Student: How does a binder grip a helix whose face is mostly small alanines, bordered by charged and polar side chains? That is the problem on this putative PadR family transcriptional regulator from Actinomycetes.

The target sequence is: MADQTWPGDWLRGPLVLAVMRILLDGPTYGYAIGTRLEEAGLGSIKGGTLYPLLSRLDASGLVVTQWEQGEGGPGRKYFELTPEGRADFAARSAQWCEFARLTTTFIGEAGS

The starting nanobody is: EVQLVESGGGLVQAGGSLRLSCVASGITIRGRVLAWYRQPPGNERDWVATIFLEYIYYADSVKGRFTVSRDNAKNTLYLQMNSLEPEDTATYYCWDYDLKIWGQGTLVTVSS

Modelled complex:
Amino acid sequence: MADQTWPGDWLRGPLVLAVMRILLDGPTYGYAIGTRLEEAGLGSIKGGTLYPLLSRLDASGLVVTQWEQGEGGPGRKYFELTPEGRADFAARSAQWCEFARLTTTFIGEAGS
Amino acid sequence: EVQLVESGGGLVQAGGSLRLSCVASGITIRGRVLAWYRQPPGNERDWVATIFLEYIYYADSVKGRFTVSRDNAKNTLYLQMNSLEPEDTATYYCWDYDLKIWGQGTLVTVSS
Repeated sequence: MADQTWPGDWLRGPLVLAVMRILLDGPTYGYAIGTRLEEAGLGSIKGGTLYPLLSRLDASGLVVTQWEQGEGGPGRKYFELTPEGRADFAARSAQWCEFARLTTTFIGEAGS
Repeated sequence: EVQLVESGGGLVQAGGSLRLSCVASGITIRGRVLAWYRQPPGNERDWVATIFLEYIYYADSVKGRFTVSRDNAKNTLYLQMNSLEPEDTATYYCWDYDLKIWGQGTLVTVSS
């Protein structure tokens, strides 16, 4: 069910963590991040959402943006998680995972 | 007053092992986002690992060699360091994410 579409307001919180999770595997460019998000089942994330998010992470010192000179074409940006970004991801993702567990349990009690 | 006190540092040969302790007072460590950092001589503090409940994250440089655990009854966080390398030489610090407090640090020296 990799084609799942989620309400936008559900993604607001965890999307930044998902992007950072992808960057844990190494530097990459925005198209590849988008592909990895879709493969994870988070839907097709548009560039109008993804690139401002990456820009905010850069401004916060959690990501660095670098230019790669394109052979025969324009350069392109790729993104890399900073050491501060790795530490921030560890803390925030741990908290998010527990929040999601508690929320799922509580909401699911209505079905019993 | 909340305090974090590290201990267990010392001199060890490359390939050896050490276990560091971080004893907390003034707070209960269960349910806290706690981290280990290290500061190599003449360098910035580097993130090592984070633990929150059952969620544990490690820096790539220590993954597979270091293990974080805790003993809630002793209000103590542990860092088991195996297969130590000279590059692991640093002062090791315990950190509470929400309170933004550090311990005093414990020096680990790994000789070749």

Tutor: Alanines offer only shallow packing, so their neighbours may matter too. All structures and binding effects here are computed, not measured. Numbering is sequential along each chain, without an antibody scheme. Each variant edits the best binder so far, called the reference, and is compared with it.

Student: Take tyrosine 55 to glycine and tyrosine 57 to phenylalanine, in CDR2. The tyrosines hydrogen-bond to the target's Cys97 backbone and Ser93, respectively. I only have budget for improvements. Does this qualify?

Tutor: It doesn't; predicted binding goes down, and no reliable pose emerges. Both hydroxyls and one ring are gone, and any of those losses could matter.

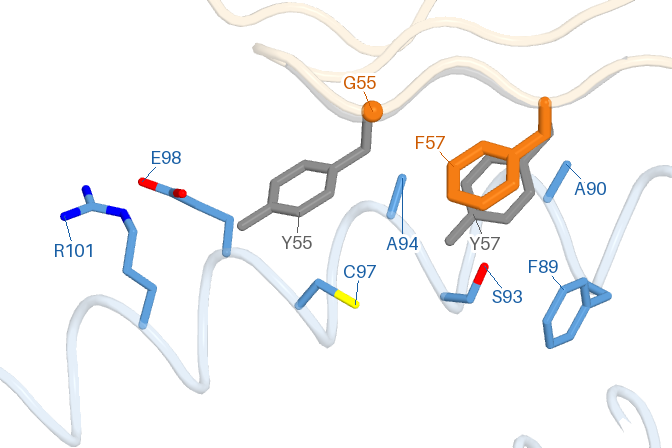
Tyrosine 55 to glycine and tyrosine 57 to phenylalanine on the earlier pose, with old side chains gray, new ones orange, and target residues, including Ser93 and Cys97, blue. Only one of the repeated predictions is pictured each time, with dashes for its possible hydrogen bonds; a bond that most other predictions lack is treated as absent in the text.

Student: Next come phenylalanine 52 to leucine, leucine 53 to isoleucine and tyrosine 55 to methionine. All three originals touch target Glu98. Is binding enhanced?

Tutor: No, it is predicted to diminish. The placement is uncertain; perhaps losing two rings leaves the helix poorly covered.

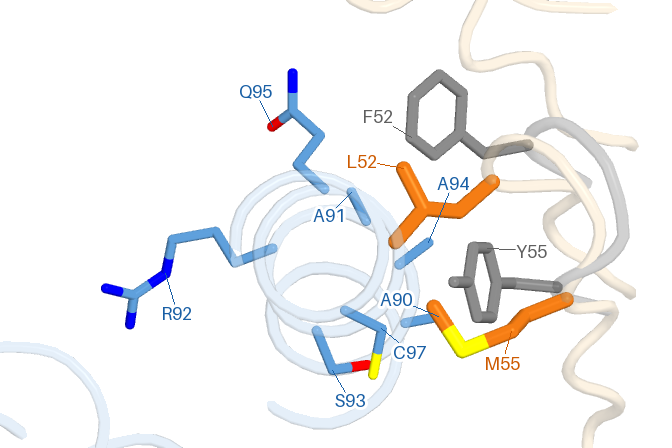
Phenylalanine 52 to leucine and tyrosine 55 to methionine on the earlier pose, near target Ala94 and Gln95.

Student: Tag tyrosine 97 to arginine as better, worse or tie. This CDR3 ring rests against target Ala91.

Tutor: Better, by prediction, so it becomes the reference. The arginine forms a salt bridge with target Asp88, which probably outweighs repulsion from target Arg92. The binder shifts, loosening contact with target Ala90, while its framework Tyr37 gains a hydrogen bond to target Glu84.

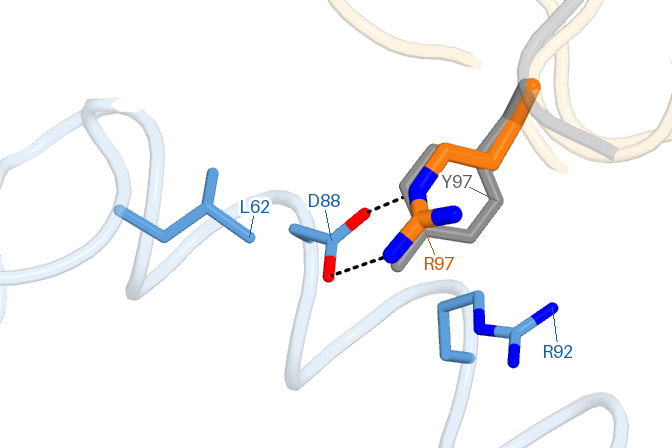
Tyrosine 97 to arginine, with target Asp88 and Arg92.

Student: Tell me plainly whether phenylalanine 52 to tyrosine helps or harms. The ring now lies over target Ala91, Ala94 and Gln95.

Tutor: It helps modelled binding and is kept. The tyrosine covers target Ala94, Gln95 and Glu98, as the pose shifts away from target Glu84. Its hydroxyl may suit this polar border, though it shows no hydrogen bond.

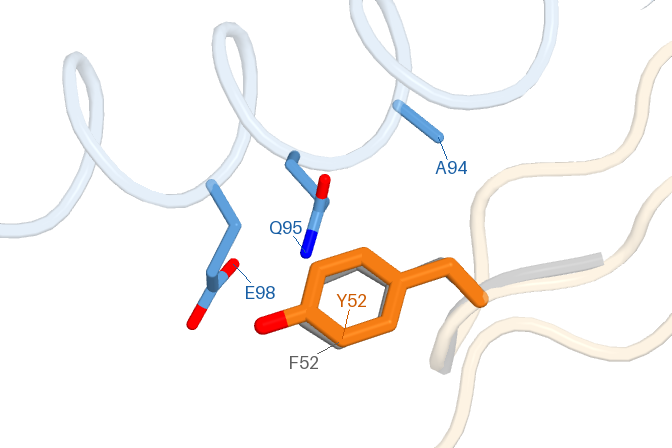
Phenylalanine 52 to tyrosine, with target Ala94, Gln95 and Glu98.

Student: Is leucine 53 to glutamine with arginine 97 to lysine an improvement or a regression? The leucine touches target Glu98, and the arginine pairs with target Asp88.

Tutor: A large predicted regression, without a dependable pose. Lysine keeps the charge, so its shorter reach or the loss of leucine's packing may be responsible.

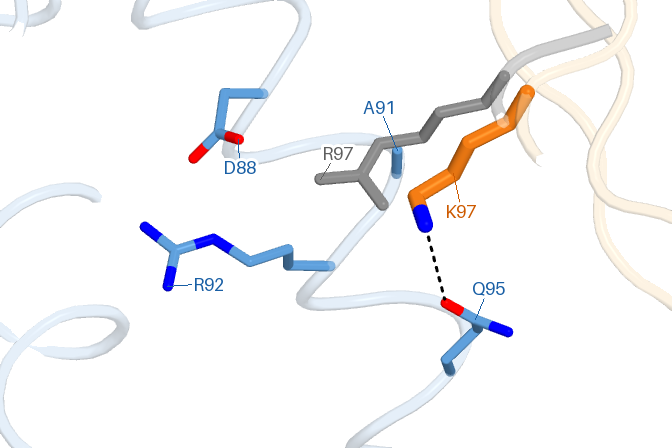
Arginine 97 to lysine, with target Asp88 and Arg92.

Student: Consider tyrosine 55 to aspartate, tyrosine 57 to phenylalanine and arginine 97 to isoleucine. Their current target partners include Glu98, Ser93 and Asp88, respectively. Does this earn a place in my budget?

Tutor: No; expected binding falls sharply, and the pose is unresolved. Isoleucine cannot form the salt bridge, and aspartate may repel target Glu98.

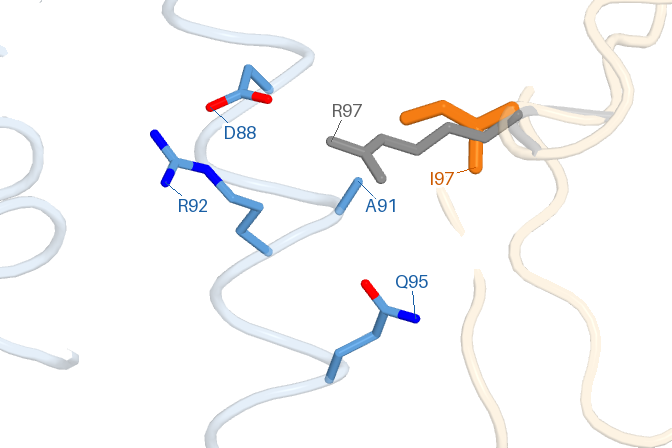
Arginine 97 to isoleucine on the earlier pose, near target Asp88 and Arg92.

Student: Do glycine 31 to asparagine, threonine 50 to tyrosine and tyrosine 55 to isoleucine enhance binding? The CDR1 glycine has no steady contact, the threonine touches target Ala90 and Ala91, and the tyrosine hydrogen-bonds to target Cys97 and Glu98.

Tutor: Yes, predicted binding is enhanced, and all three carry forward. Binder Tyr50 hydrogen-bonds to target Asp88, while Asn31 and Ile55 only graze the target. The pose shifts, restoring binder Tyr37's bond to target Glu84. These gains may offset the lost bonds, but no single edit can take the credit.

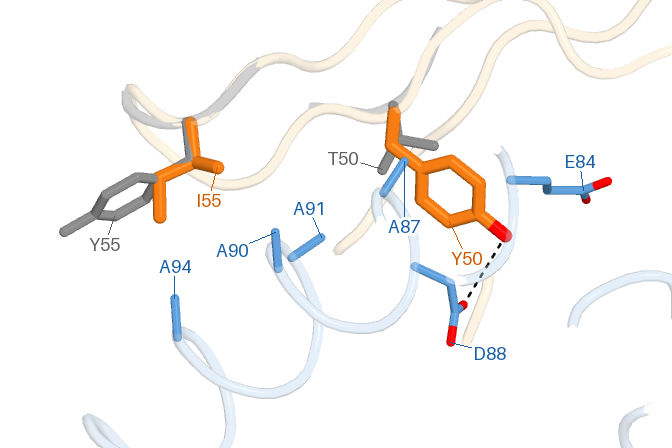
Threonine 50 to tyrosine and tyrosine 55 to isoleucine, with target Ala87, Asp88 and Ala90.

Student: Better, worse or tie for tyrosine 50 to threonine? That removes the ring lying against target Ala87 and Asp88.

Tutor: Far worse in the prediction, with no trustworthy placement. This reference seems to depend on the ring's packing or its hydrogen bond.

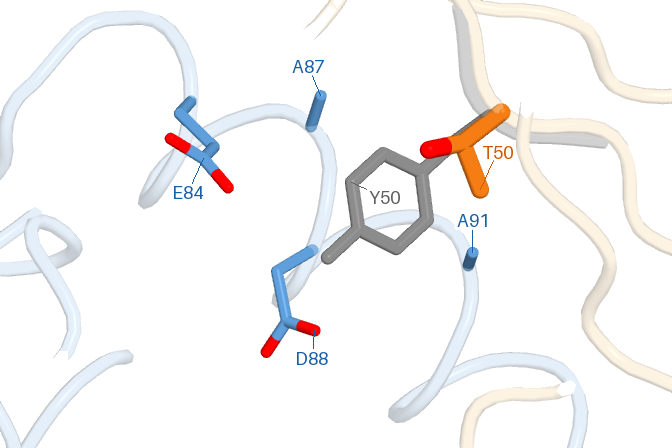
Tyrosine 50 to threonine on the earlier pose, near target Ala87 and Asp88.

Student: Does tyrosine 50 to threonine help or harm when joined by aspartate 98 to asparagine? That binder aspartate hydrogen-bonds to target Gln95.

Tutor: The pair helps predicted binding and gives the new reference. Binder Thr50 makes only light contact, but binder Asn98 keeps the bond to target Gln95, and binder Asn31 adds a backbone hydrogen bond there. Only the edit at 98 separates this from the previous variant, so it makes the difference. Perhaps a neutral amide is easier to bury than a carboxylate.

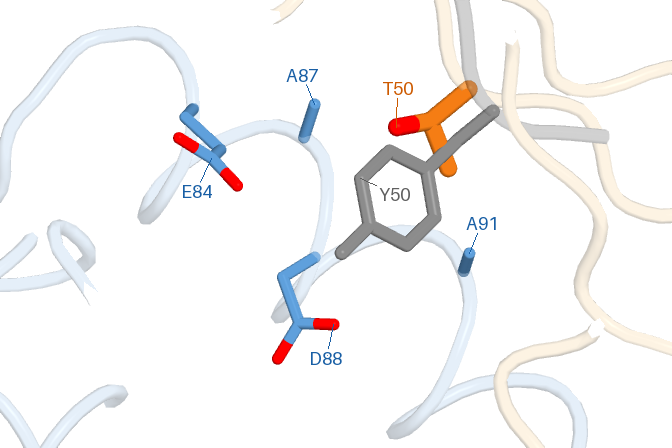
Tyrosine 50 to threonine, with target Ala87 and Ala91.

Student: Is tyrosine 52 to arginine an improvement or a regression? The ring currently covers target Ala91, Ala94 and Gln95.

Tutor: A severe regression in computed binding. No clear pose results; a flexible, charged side chain probably suits the alanine methyl groups poorly.

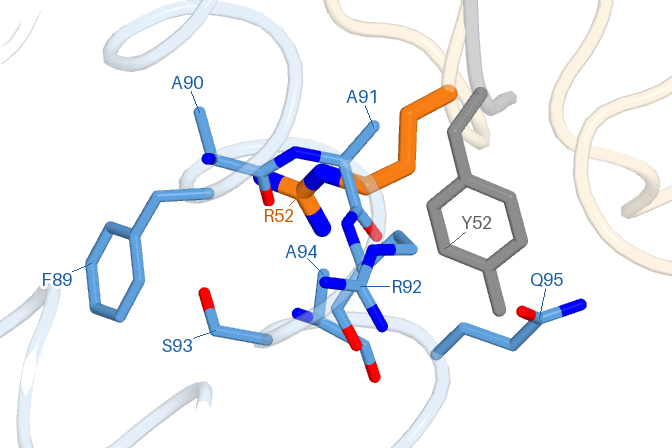
Tyrosine 52 to arginine on the earlier pose, near target Ala91, Ala94 and Gln95.

Student: Should my budget cover tyrosine 52 to asparagine, isoleucine 55 to valine and asparagine 98 to serine? Besides that same ring, this alters contacts with target Ala90 and Gln95.

Tutor: No; predicted binding drops steeply, leaving the placement in doubt. All three side chains shrink, so they may fall short of their partners.

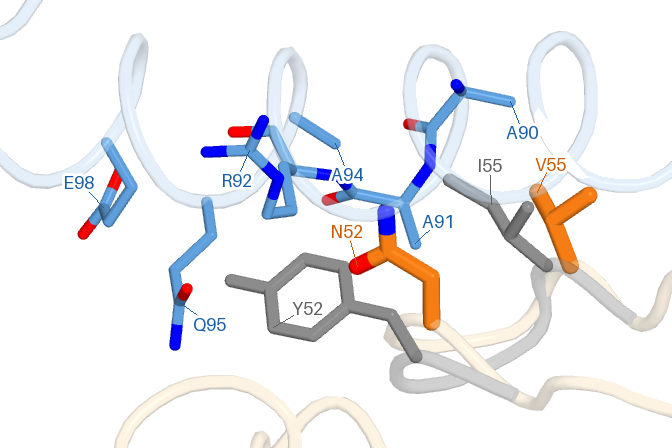
Tyrosine 52 to asparagine and isoleucine 55 to valine on the earlier pose, near target Ala90 and Ala94.

Student: Is binding enhanced by tyrosine 52 to phenylalanine with tyrosine 57 to phenylalanine? The latter ring sits against target Ala87 and Ala90.

Tutor: No, it is predicted to be greatly diminished. Both rings keep their partners, and only binder Ile55's contact with target Ala90 disappears. One or both hydroxyls seem to matter, but the contacts don't explain why.

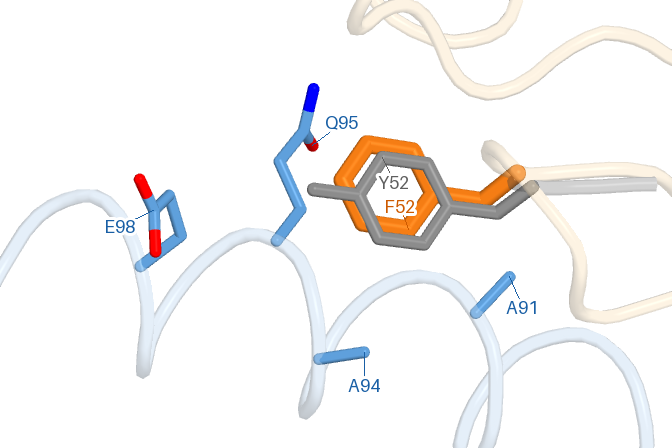
Tyrosine 52 to phenylalanine, with target Ala91, Ala94 and Gln95.

Student: How would you tag tyrosine 52 to histidine, another change to the ring over target Ala91 and Ala94?

Tutor: Far worse, as modelled. The binder sits differently, with the histidine against target Ala59, Ser60 and Gly61. A smaller, more polar ring may be unable to hold the alanine patch.

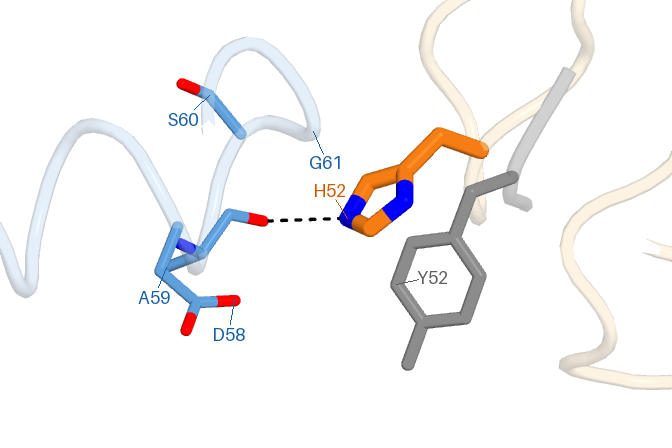
Tyrosine 52 to histidine in the new pose, with target Ala59, Ser60 and Gly61.

Student: Do threonine 50 to aspartate and tyrosine 57 to phenylalanine help or harm? The threonine brushes target Ala87 and Ala91, and the tyrosine covers target Ala87 and Ala90.

Tutor: They harm expected binding badly, and no convincing pose remains. The aspartate may be repelled by target Asp88, though the missing hydroxyl could contribute.

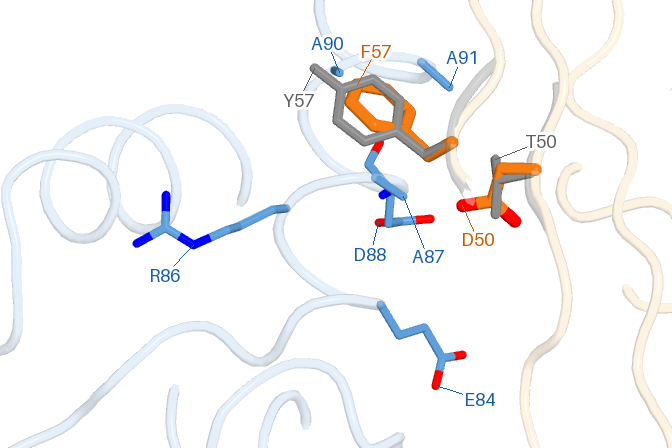
Threonine 50 to aspartate and tyrosine 57 to phenylalanine on the earlier pose, near target Ala87 and Asp88.

Student: Take valine 33 to alanine, arginine 97 to leucine and asparagine 98 to glutamate. The valine touches target Ala91, Arg92 and Gln95; the others hold target Asp88 and Gln95. Improvement or regression?

Tutor: A large predicted regression, with the pose unsettled. Losing the salt bridge, trimming the packing and restoring a negative charge could each contribute.

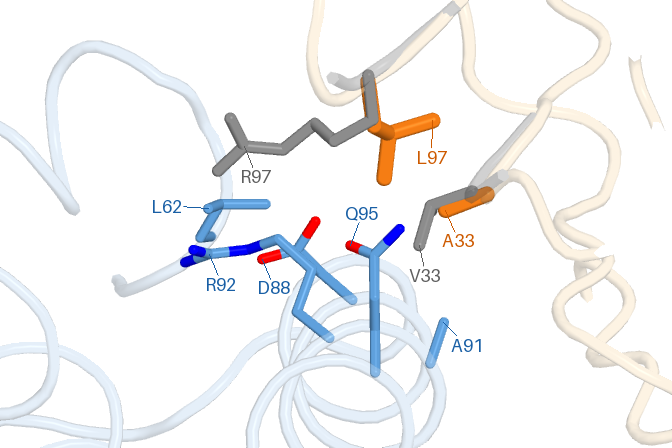
Valine 33 to alanine and arginine 97 to leucine on the earlier pose, near target Asp88 and Arg92.

Student: Do asparagine 31 to glycine, tyrosine 52 to phenylalanine and arginine 97 to lysine qualify for my budget? The first two contact target Gln95, and the third target Asp88.

Tutor: They don't; computed binding goes far down. Yet the backbone bond, ring packing and salt bridge all persist, so the contacts leave this unexplained.

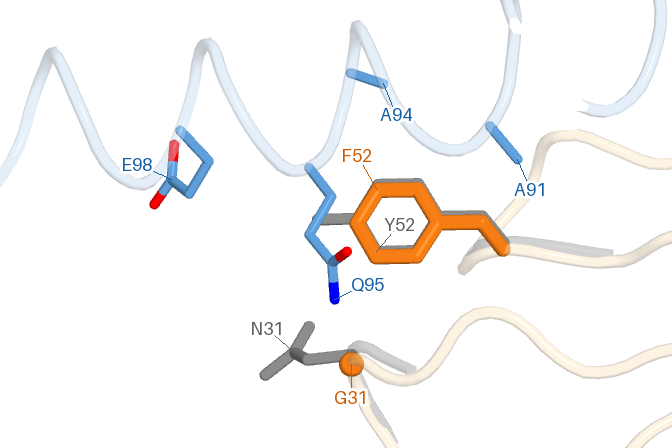
Asparagine 31 to glycine and tyrosine 52 to phenylalanine, with target Ala94 and Gln95.

Student: Which design is best overall?

Tutor: The reference carrying Asn31, Tyr52, Ile55, Arg97 and Asn98, with position 50 back at threonine. It is predicted to bind far better than the start, with a confidently modelled interface.

Its sequence is: EVQLVESGGGLVQAGGSLRLSCVASGITIRNRVLAWYRQPPGNERDWVATIYLEIIYYADSVKGRFTVSRDNAKNTLYLQMNSLEPEDTATYYCWDRNLKIWGQGTLVTVSS

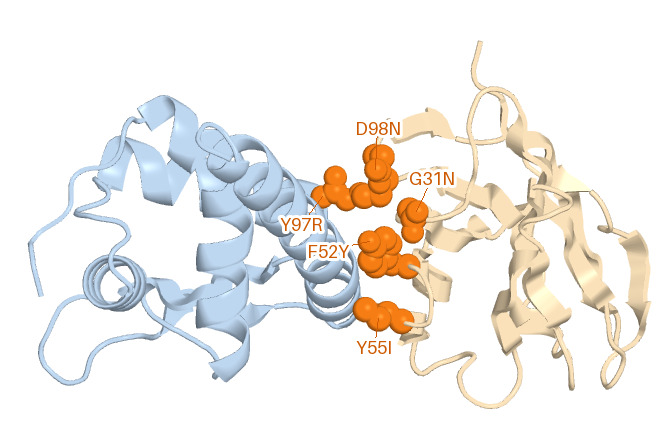
The final complex, with the target pale blue, the binder pale orange and side chains that differ from the start as orange spheres.

Student: So what does this target want from a binder?

Tutor: The predictions favor broad packing over its alanines, supplied by binder Val33, Trp47, Tyr52, Ile55 and Tyr57, with tyrosine the best residue tried at 52. Around that patch they favor polar partners: binder Arg97 for target Asp88, binder Tyr37 for target Glu84, and binder Asn31 and Asn98 for target Gln95. With the neutral asparagine at binder position 98, a small threonine suffices at 50.

They disfavor arginine or histidine at binder position 52. They also argue against replacing binder Arg97, removing binder Tyr57's hydroxyl or placing acids at its positions 50 and 55, although those warnings rest on combined edits.